Mutations in a nanobody designed against a bacterial RelE/ParE family toxin

The target was a bacterial RelE/ParE family toxin of a type II toxin-antitoxin system.

Target sequence: MKYKILRTDKAEEQLREIIFYIADDSGDIDIALGYLDKIETAINRLQEFPESGSVPRYSILKKQGYRVVIVERHLVFYKINEADKLVIIYAIVDGRREYRNLI

Starting nanobody, numbered sequentially along the chain: QVQLVESGGGLVQPGGSLRLSCAASGFTISDYNMAWFRQAPGKEREGVSWLISSVGLTTYVDSVKDRFTISRHNANNTVYLQMNMLKPEDTAIYYCAAIGRYSSPKSLAGVAYWGQGTQVTVSS

All structures and binding outcomes below were predicted by a model, and experiments might show something different.

(1) With I52P in CDR2, the binder was predicted to grip the target far worse than the starting design, which was retained. Binder I52 had rested against target L33, and the candidate could not be placed reliably on the target. Proline may have both removed that hydrophobic contact and distorted the backbone of the loop.

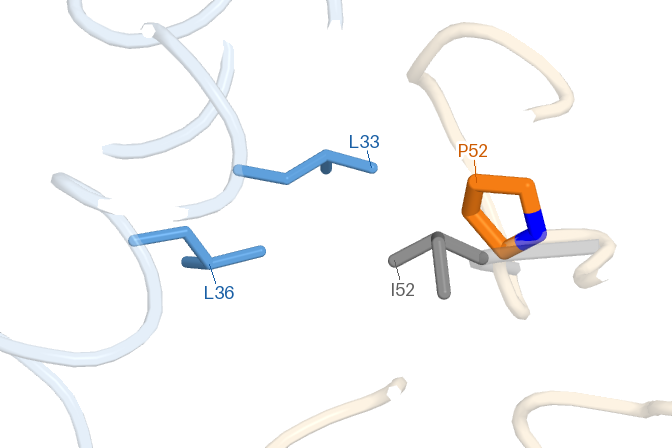
I52P is laid onto the earlier pose beside target L33 and L36, with the old side chain gray, the new one orange and target residues blue. The close-ups each come from a single predicted structure, whose polar contacts are dashed; the text follows the consensus of the predictions, so the two can differ.

(2) The Y102G/S104R candidate was predicted to perform worse than the starting design and was dropped. In CDR3, Y102 had contacted target R7 and E12, with a hydrogen bond to E12 and a backbone hydrogen bond to N44, while binder S104 had bonded to target D37. No dependable pose emerged. Loss of the aromatic ring was a plausible cause, but the mutations were not tested separately.

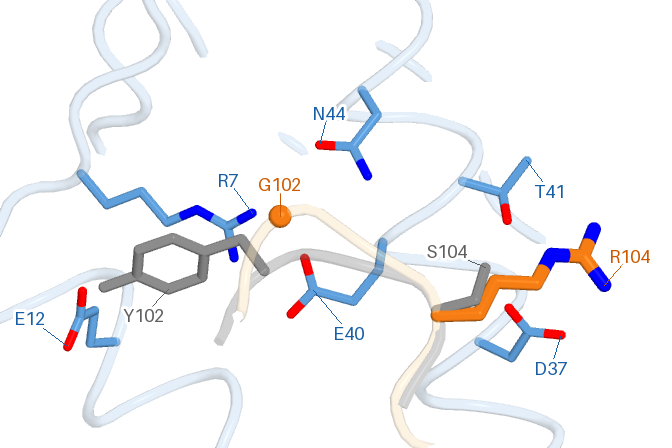
Y102G/S104R is overlaid on the earlier pose with target R7, E12, D37, E40, T41 and N44.

(3) The sequence containing V55T/S103G bound far more loosely in the model and was discarded. Binder V55 had nestled among target R16, I19 and L36, whereas binder S103 had only grazed target E40 and N44. The new binding geometry was uncertain. Threonine may have put a hydroxyl into a largely nonpolar contact, and glycine may have loosened CDR3.

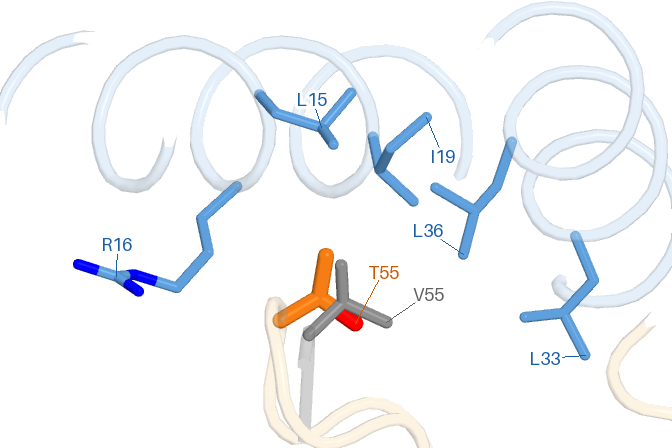
V55T is shown with target L15, R16, I19, L33 and L36.

(4) In the T59N candidate, the predicted interaction was weakened, so threonine stayed. Binder T59, in CDR2, had combined a hydrogen bond to target D30 with packing against target L33. Asparagine can form hydrogen bonds but lacks threonine's methyl group, a possible explanation that could not be checked without a reliable pose.

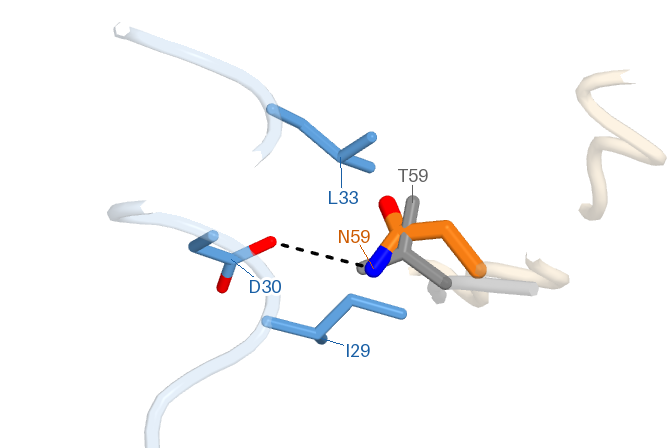
T59N is shown with target I29, D30 and L33.

(5) S54Y/R101P left the starting design as by far the better predicted binder. Binder S54 had made a backbone hydrogen bond to target R16, and binder R101 had held its positive charge near the same arginine. The model settled on no clear pose. Any relief of repulsion may have been outweighed by the bulk of tyrosine or by proline's constraint on CDR3.

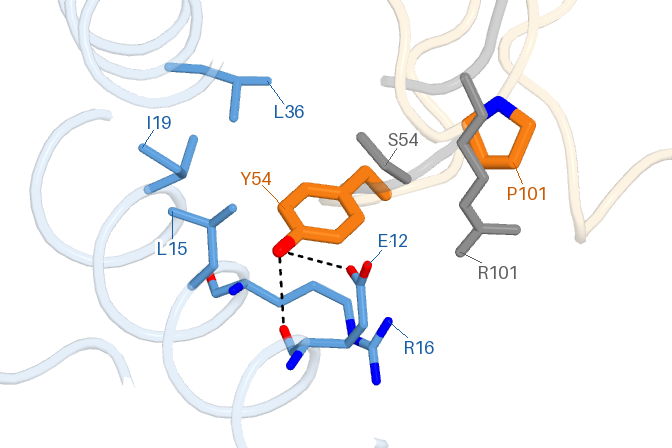
S54Y/R101P is shown with target E12, L15, R16, I19 and L36.

(6) With I52V/S54G, the modelled grip on the target was far worse, and neither mutation was kept. Valine shortened the side chain that had met target L33, while glycine added flexibility where the binder had hydrogen-bonded to target R16. Either could have unsettled CDR2, and no trustworthy complex was available to distinguish them.

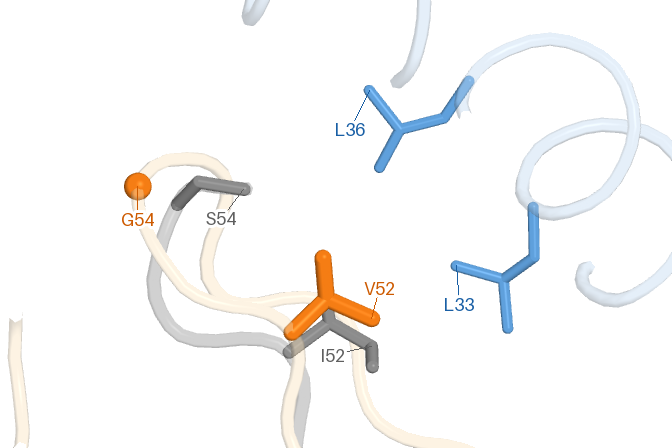
I52V/S54G is shown with target L33 and L36.

(7) Against the target, L57N/Y102M was predicted to perform far worse than the starting design and was set aside. Binder L57 had lain against target F20 and I29, a hydrophobic surface probably ill suited to asparagine. Methionine also removed the ring and hydroxyl of binder Y102 from beside target R7 and E12. The candidate's placement remained unresolved.

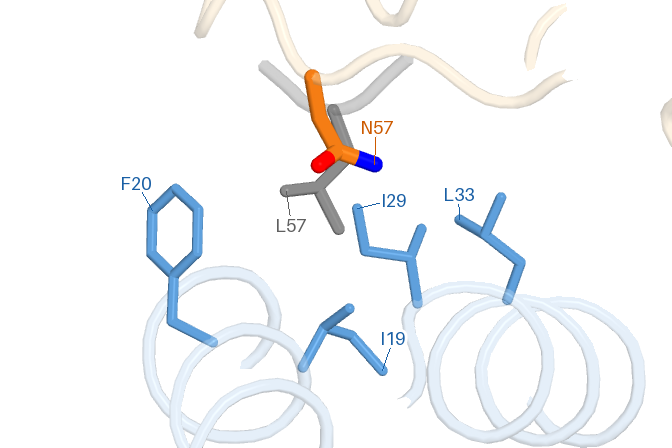
L57N is overlaid on the earlier pose with target I19, F20, I29 and L33.

(8) The sequence containing I52L/L57I was computed to bind far more loosely, leaving the starting design in place. Both mutations preserved size and hydrophobicity, yet no convincing pose was found. This suggested that side-chain branching mattered where binder residue 52 met target L33, where residue 57 met target F20 and I29, or at both sites.

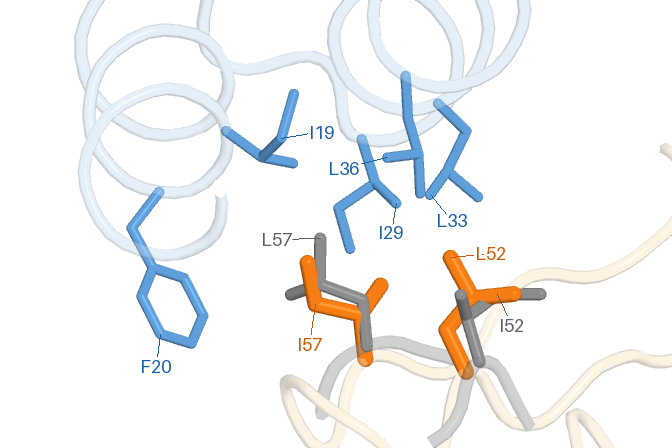
I52L/L57I is overlaid on the earlier pose with target I19, F20, I29, L33 and L36.

(9) In the P105F candidate, the predicted interaction was roughly preserved, and the starting design remained the best so far. In CDR3, P105 had sat against target L36 and D37, whereas phenylalanine only brushed target L33. Binder L57 gained packing with target L33, as did binder Y102 with target N44. These gains may have offset the loss of hydrogen bonds from Y102 to target E12 and from binder S104 to target D37.

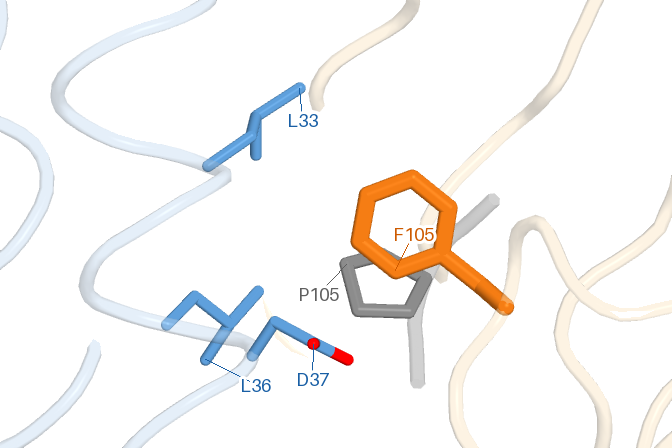
P105F is shown with target L33, L36 and D37.

(10) S54L/A109E was predicted to outperform the starting design by a wide margin and became the best design so far. Binder L54 kept the backbone hydrogen bond to target R16 and added packing against target L15, R16, I19 and L36. Its neighbor V55 exchanged target L36 for F20, and binder K106 reached target L33. Binder residue 109 made no steady contact before or after. Leucine's coverage of a hydrophobic patch was therefore the likelier explanation, although neither mutation was isolated.

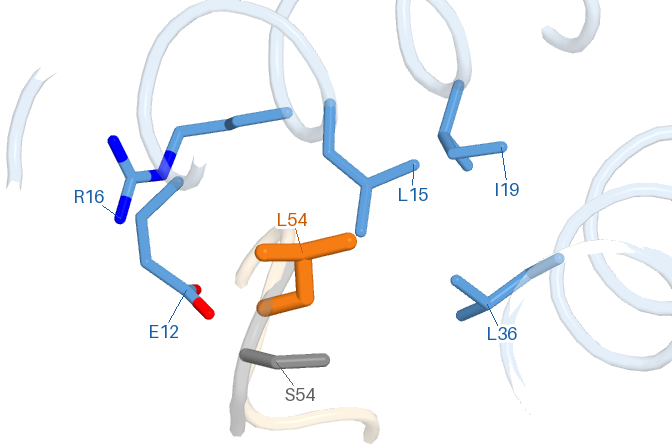
S54L is shown with target E12, L15, R16, I19 and L36.

(11) With V55H, the binder was expected to grip far worse than the best design so far, and valine was retained. Binder V55 had been seated against target I19 and F20, and the candidate had no well-defined pose. The larger, more polar histidine probably fitted this nonpolar helical surface poorly.

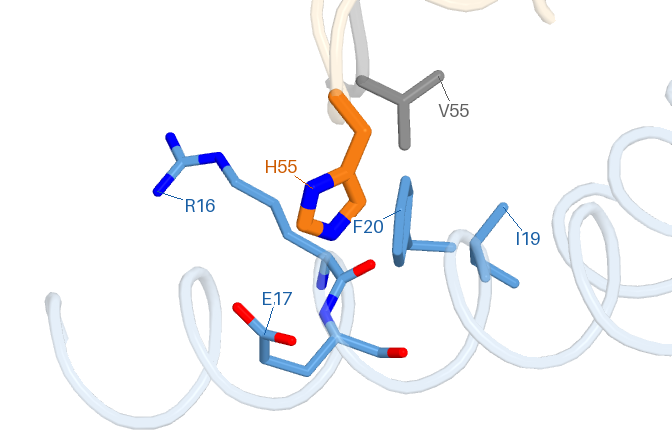
V55H is shown with target R16, E17, I19 and F20.

(12) The L57F/S104R candidate performed better in the model than the best design so far and replaced it. Binder F57 kept leucine's contacts with target F20 and I29 and extended to A23 and L33. Binder R104 lay against target D37 and formed a salt bridge where serine had made a hydrogen bond. Framework K65 also paired with target D30, and binder V55 regained target R16, while binder L54 lost target I19 and binder K106 lost target D30 and L33. Broader hydrophobic coverage and complementary charge could both have contributed.

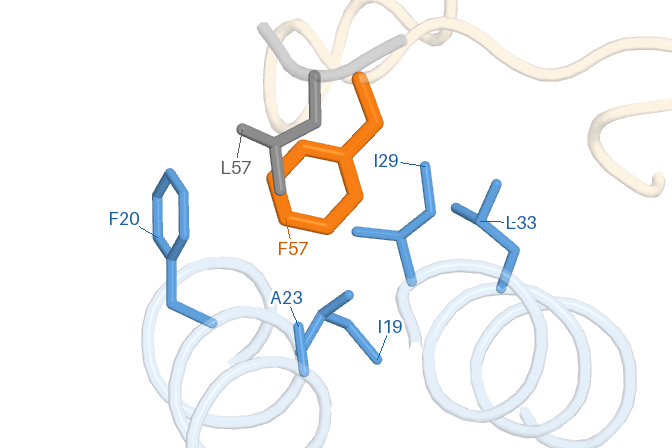
L57F is shown with target I19, F20, A23, I29 and L33.

(13) The sequence containing P105F, now on the updated background, was predicted to bind more tightly and was carried forward. Binder F105 retained proline's packing with target L36 and D37, added L33 and made a backbone hydrogen bond to target E40. Binder Y102 gave up its backbone bond to target N44 but gained packing with L6 and E12 and a hydrogen bond to the backbone of R7. Binder R104 lost its packing against target D37. Since P105F had made little difference in candidate 9, the intervening mutations apparently allowed the ring to seat more fully.

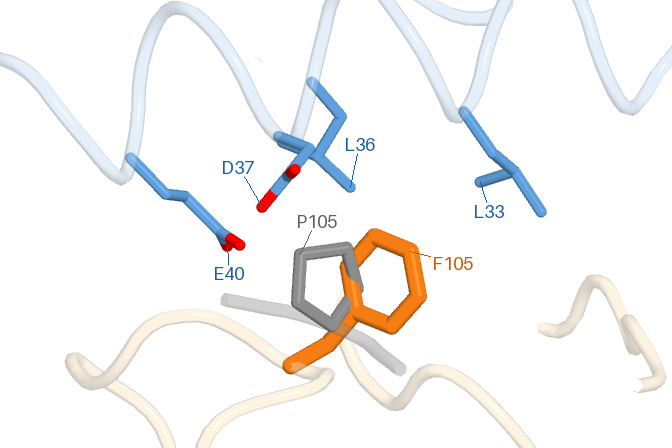
P105F is shown with target L33, L36, D37 and E40.

(14) In the T59V/Y102I candidate, the computed interaction was weakened, and both mutations were dropped. Binder V59 lost the hydrogen bond to target D30 and scarcely reached L33. Binder Y102 had covered target I5, L6, R7 and E12 and bonded to the R7 backbone, whereas isoleucine met only N44. The salt bridge from binder K65 to target D30 also disappeared, as did packing of binder L54 and R104 with target E12 and E40, respectively. Either missing hydroxyl, or the missing ring, could have mattered.

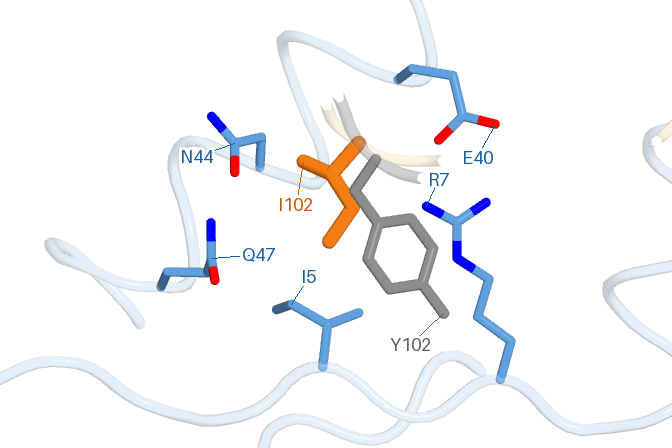
Y102I is shown with target I5, R7, E40, N44 and Q47, with the old binder laid onto the new pose.

(15) V55A/S103T left the best design so far as much the stronger predicted binder. Binder V55 had contacted target R16, I19 and F20, while binder S103 had only skimmed target E40 and N44. The candidate could not be positioned with confidence. Alanine was perhaps too small to replace valine, although an effect of threonine on CDR3 could not be excluded.

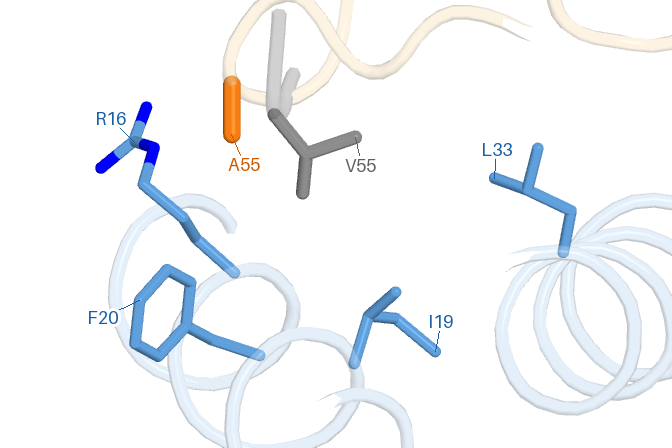
V55A is shown with target R16, I19, F20 and L33.

(16) With F57Y/Y102R, the predicted grip was far worse, and the candidate was discarded. The binder adopted a different pose, in which Y57 retained target F20, A23 and I29 and hydrogen-bonded to D24 but lost L33. Binder R102 left tyrosine's site on the target's I5 to R7 strand, forming a salt bridge with target D37 and a hydrogen bond to T41. The new polar contacts apparently did not compensate for the lost arrangement.

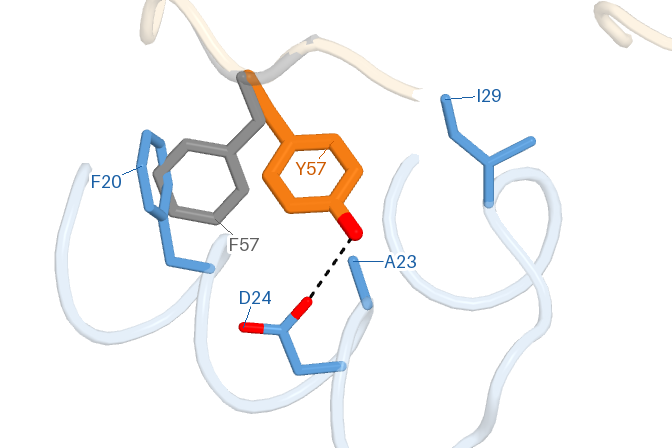
F57Y is shown with target F20, A23, D24 and I29, with the old binder laid onto the new pose.

(17) Against the target, T59S was predicted to perform far worse than the best design so far and was not adopted. Serine kept the hydrogen bond to target D30 but lost the packing against L33. Farther away, binder L54 lost target E12, binder Y102 lost target L6 and its bond to the R7 backbone, and binder R101 approached the like charge of target R7. Threonine's methyl group thus seemed to help position the wider interface.

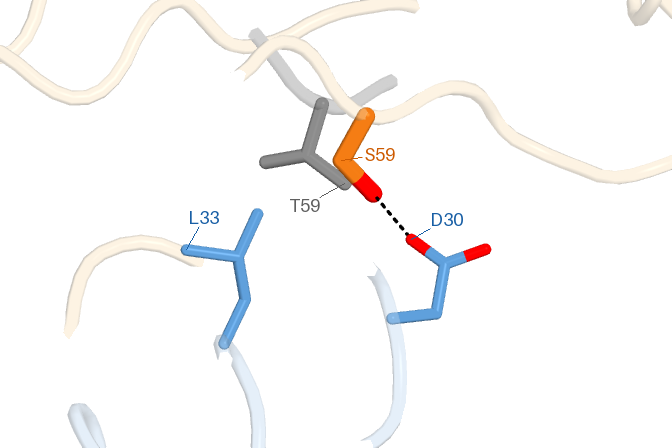
T59S is shown with target D30 and L33.

(18) The sequence containing L54A/F105I bound far more loosely in the model and was set aside. Binder L54 had engaged target E12, L15, R16 and L36, whereas alanine only grazed R16 and lacked the backbone hydrogen bond. Binder I105 kept target L36 and D37, lost L33 and shifted its backbone bond from E40 to D37. Binder K65 lost its salt bridge, and binder Y102 lost target L6 and its bond to R7. Reduced hydrophobic coverage at either mutated site was a plausible cause.

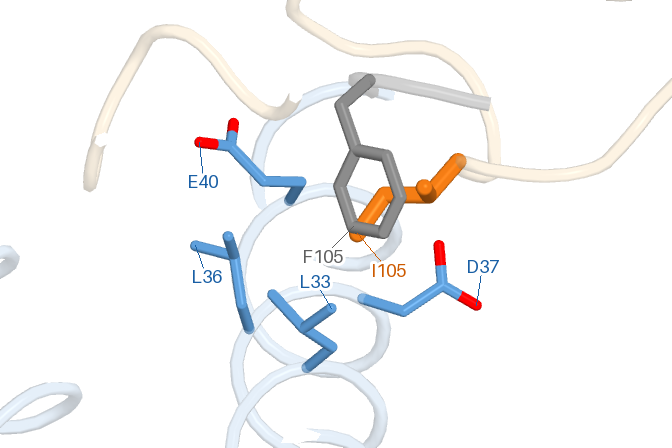
F105I is shown with target L33, L36, D37 and E40.

(19) In the L54W candidate, the predicted interaction was greatly weakened, so leucine was kept. Tryptophan retained packing with target L15, R16 and L36 and the backbone bond to R16, but not the contact with E12. Target I19 passed from binder V55 to binder F57. These modest changes did not explain so large a loss, although the indole ring may have been too bulky for the site.

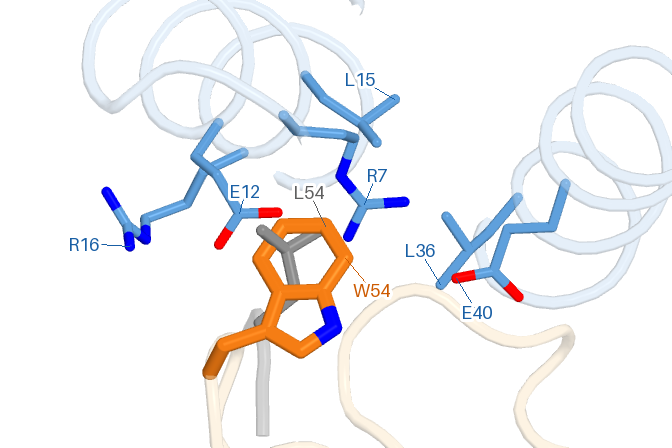
L54W is shown with target R7, E12, L15, R16, L36 and E40.

The best design overall was candidate 13, which carried S54L/L57F/S104R/P105F/A109E. It was predicted to bind far better than the starting design, and its interface was modelled with confidence.

Final sequence: QVQLVESGGGLVQPGGSLRLSCAASGFTISDYNMAWFRQAPGKEREGVSWLISLVGFTTYVDSVKDRFTISRHNANNTVYLQMNMLKPEDTAIYYCAAIGRYSRFKSLEGVAYWGQGTQVTVSS

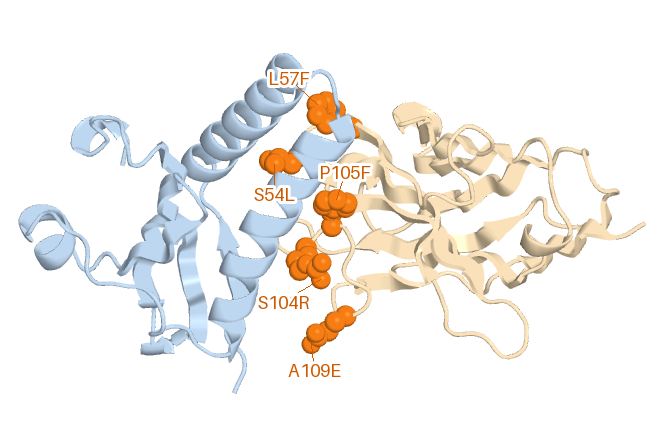
The whole final complex is shown with the target pale blue, the binder pale orange and the side chains that differ from the start as orange spheres.

The predictions favored a binder that covered the target's hydrophobic helical surface with closely fitting side chains. In CDR2, this meant I52 against target L33, a medium-sized L54 against target L15, R16 and L36, a compact V55 against target I19 and F20, and an aromatic F57 across target F20, A23, I29 and L33. Binder T59 supplied both a hydroxyl for target D30 and a methyl group for L33. In CDR3, F105 joined the same surface, but helped only after other mutations were in place.

Around this core, the favored design laid binder Y102 along the target's I5 to R7 strand and paired the positive charges of binder R104 and K65 with target D37 and D30. The preferences at binder positions 57, 102 and 104 rested on paired mutations and were less certain, and binder E109 had no demonstrated role.

The predictions argued against proline at binder position 52, tryptophan at 54, histidine at 55, and serine or asparagine at 59. Paired mutations further suggested avoiding a reshaped side chain at 52, small residues at 54 or 55, polar groups at 55 or 57, and replacement of Y102. Even conservative substitutions carried large predicted costs, so shape appeared to matter as much as hydrophobicity.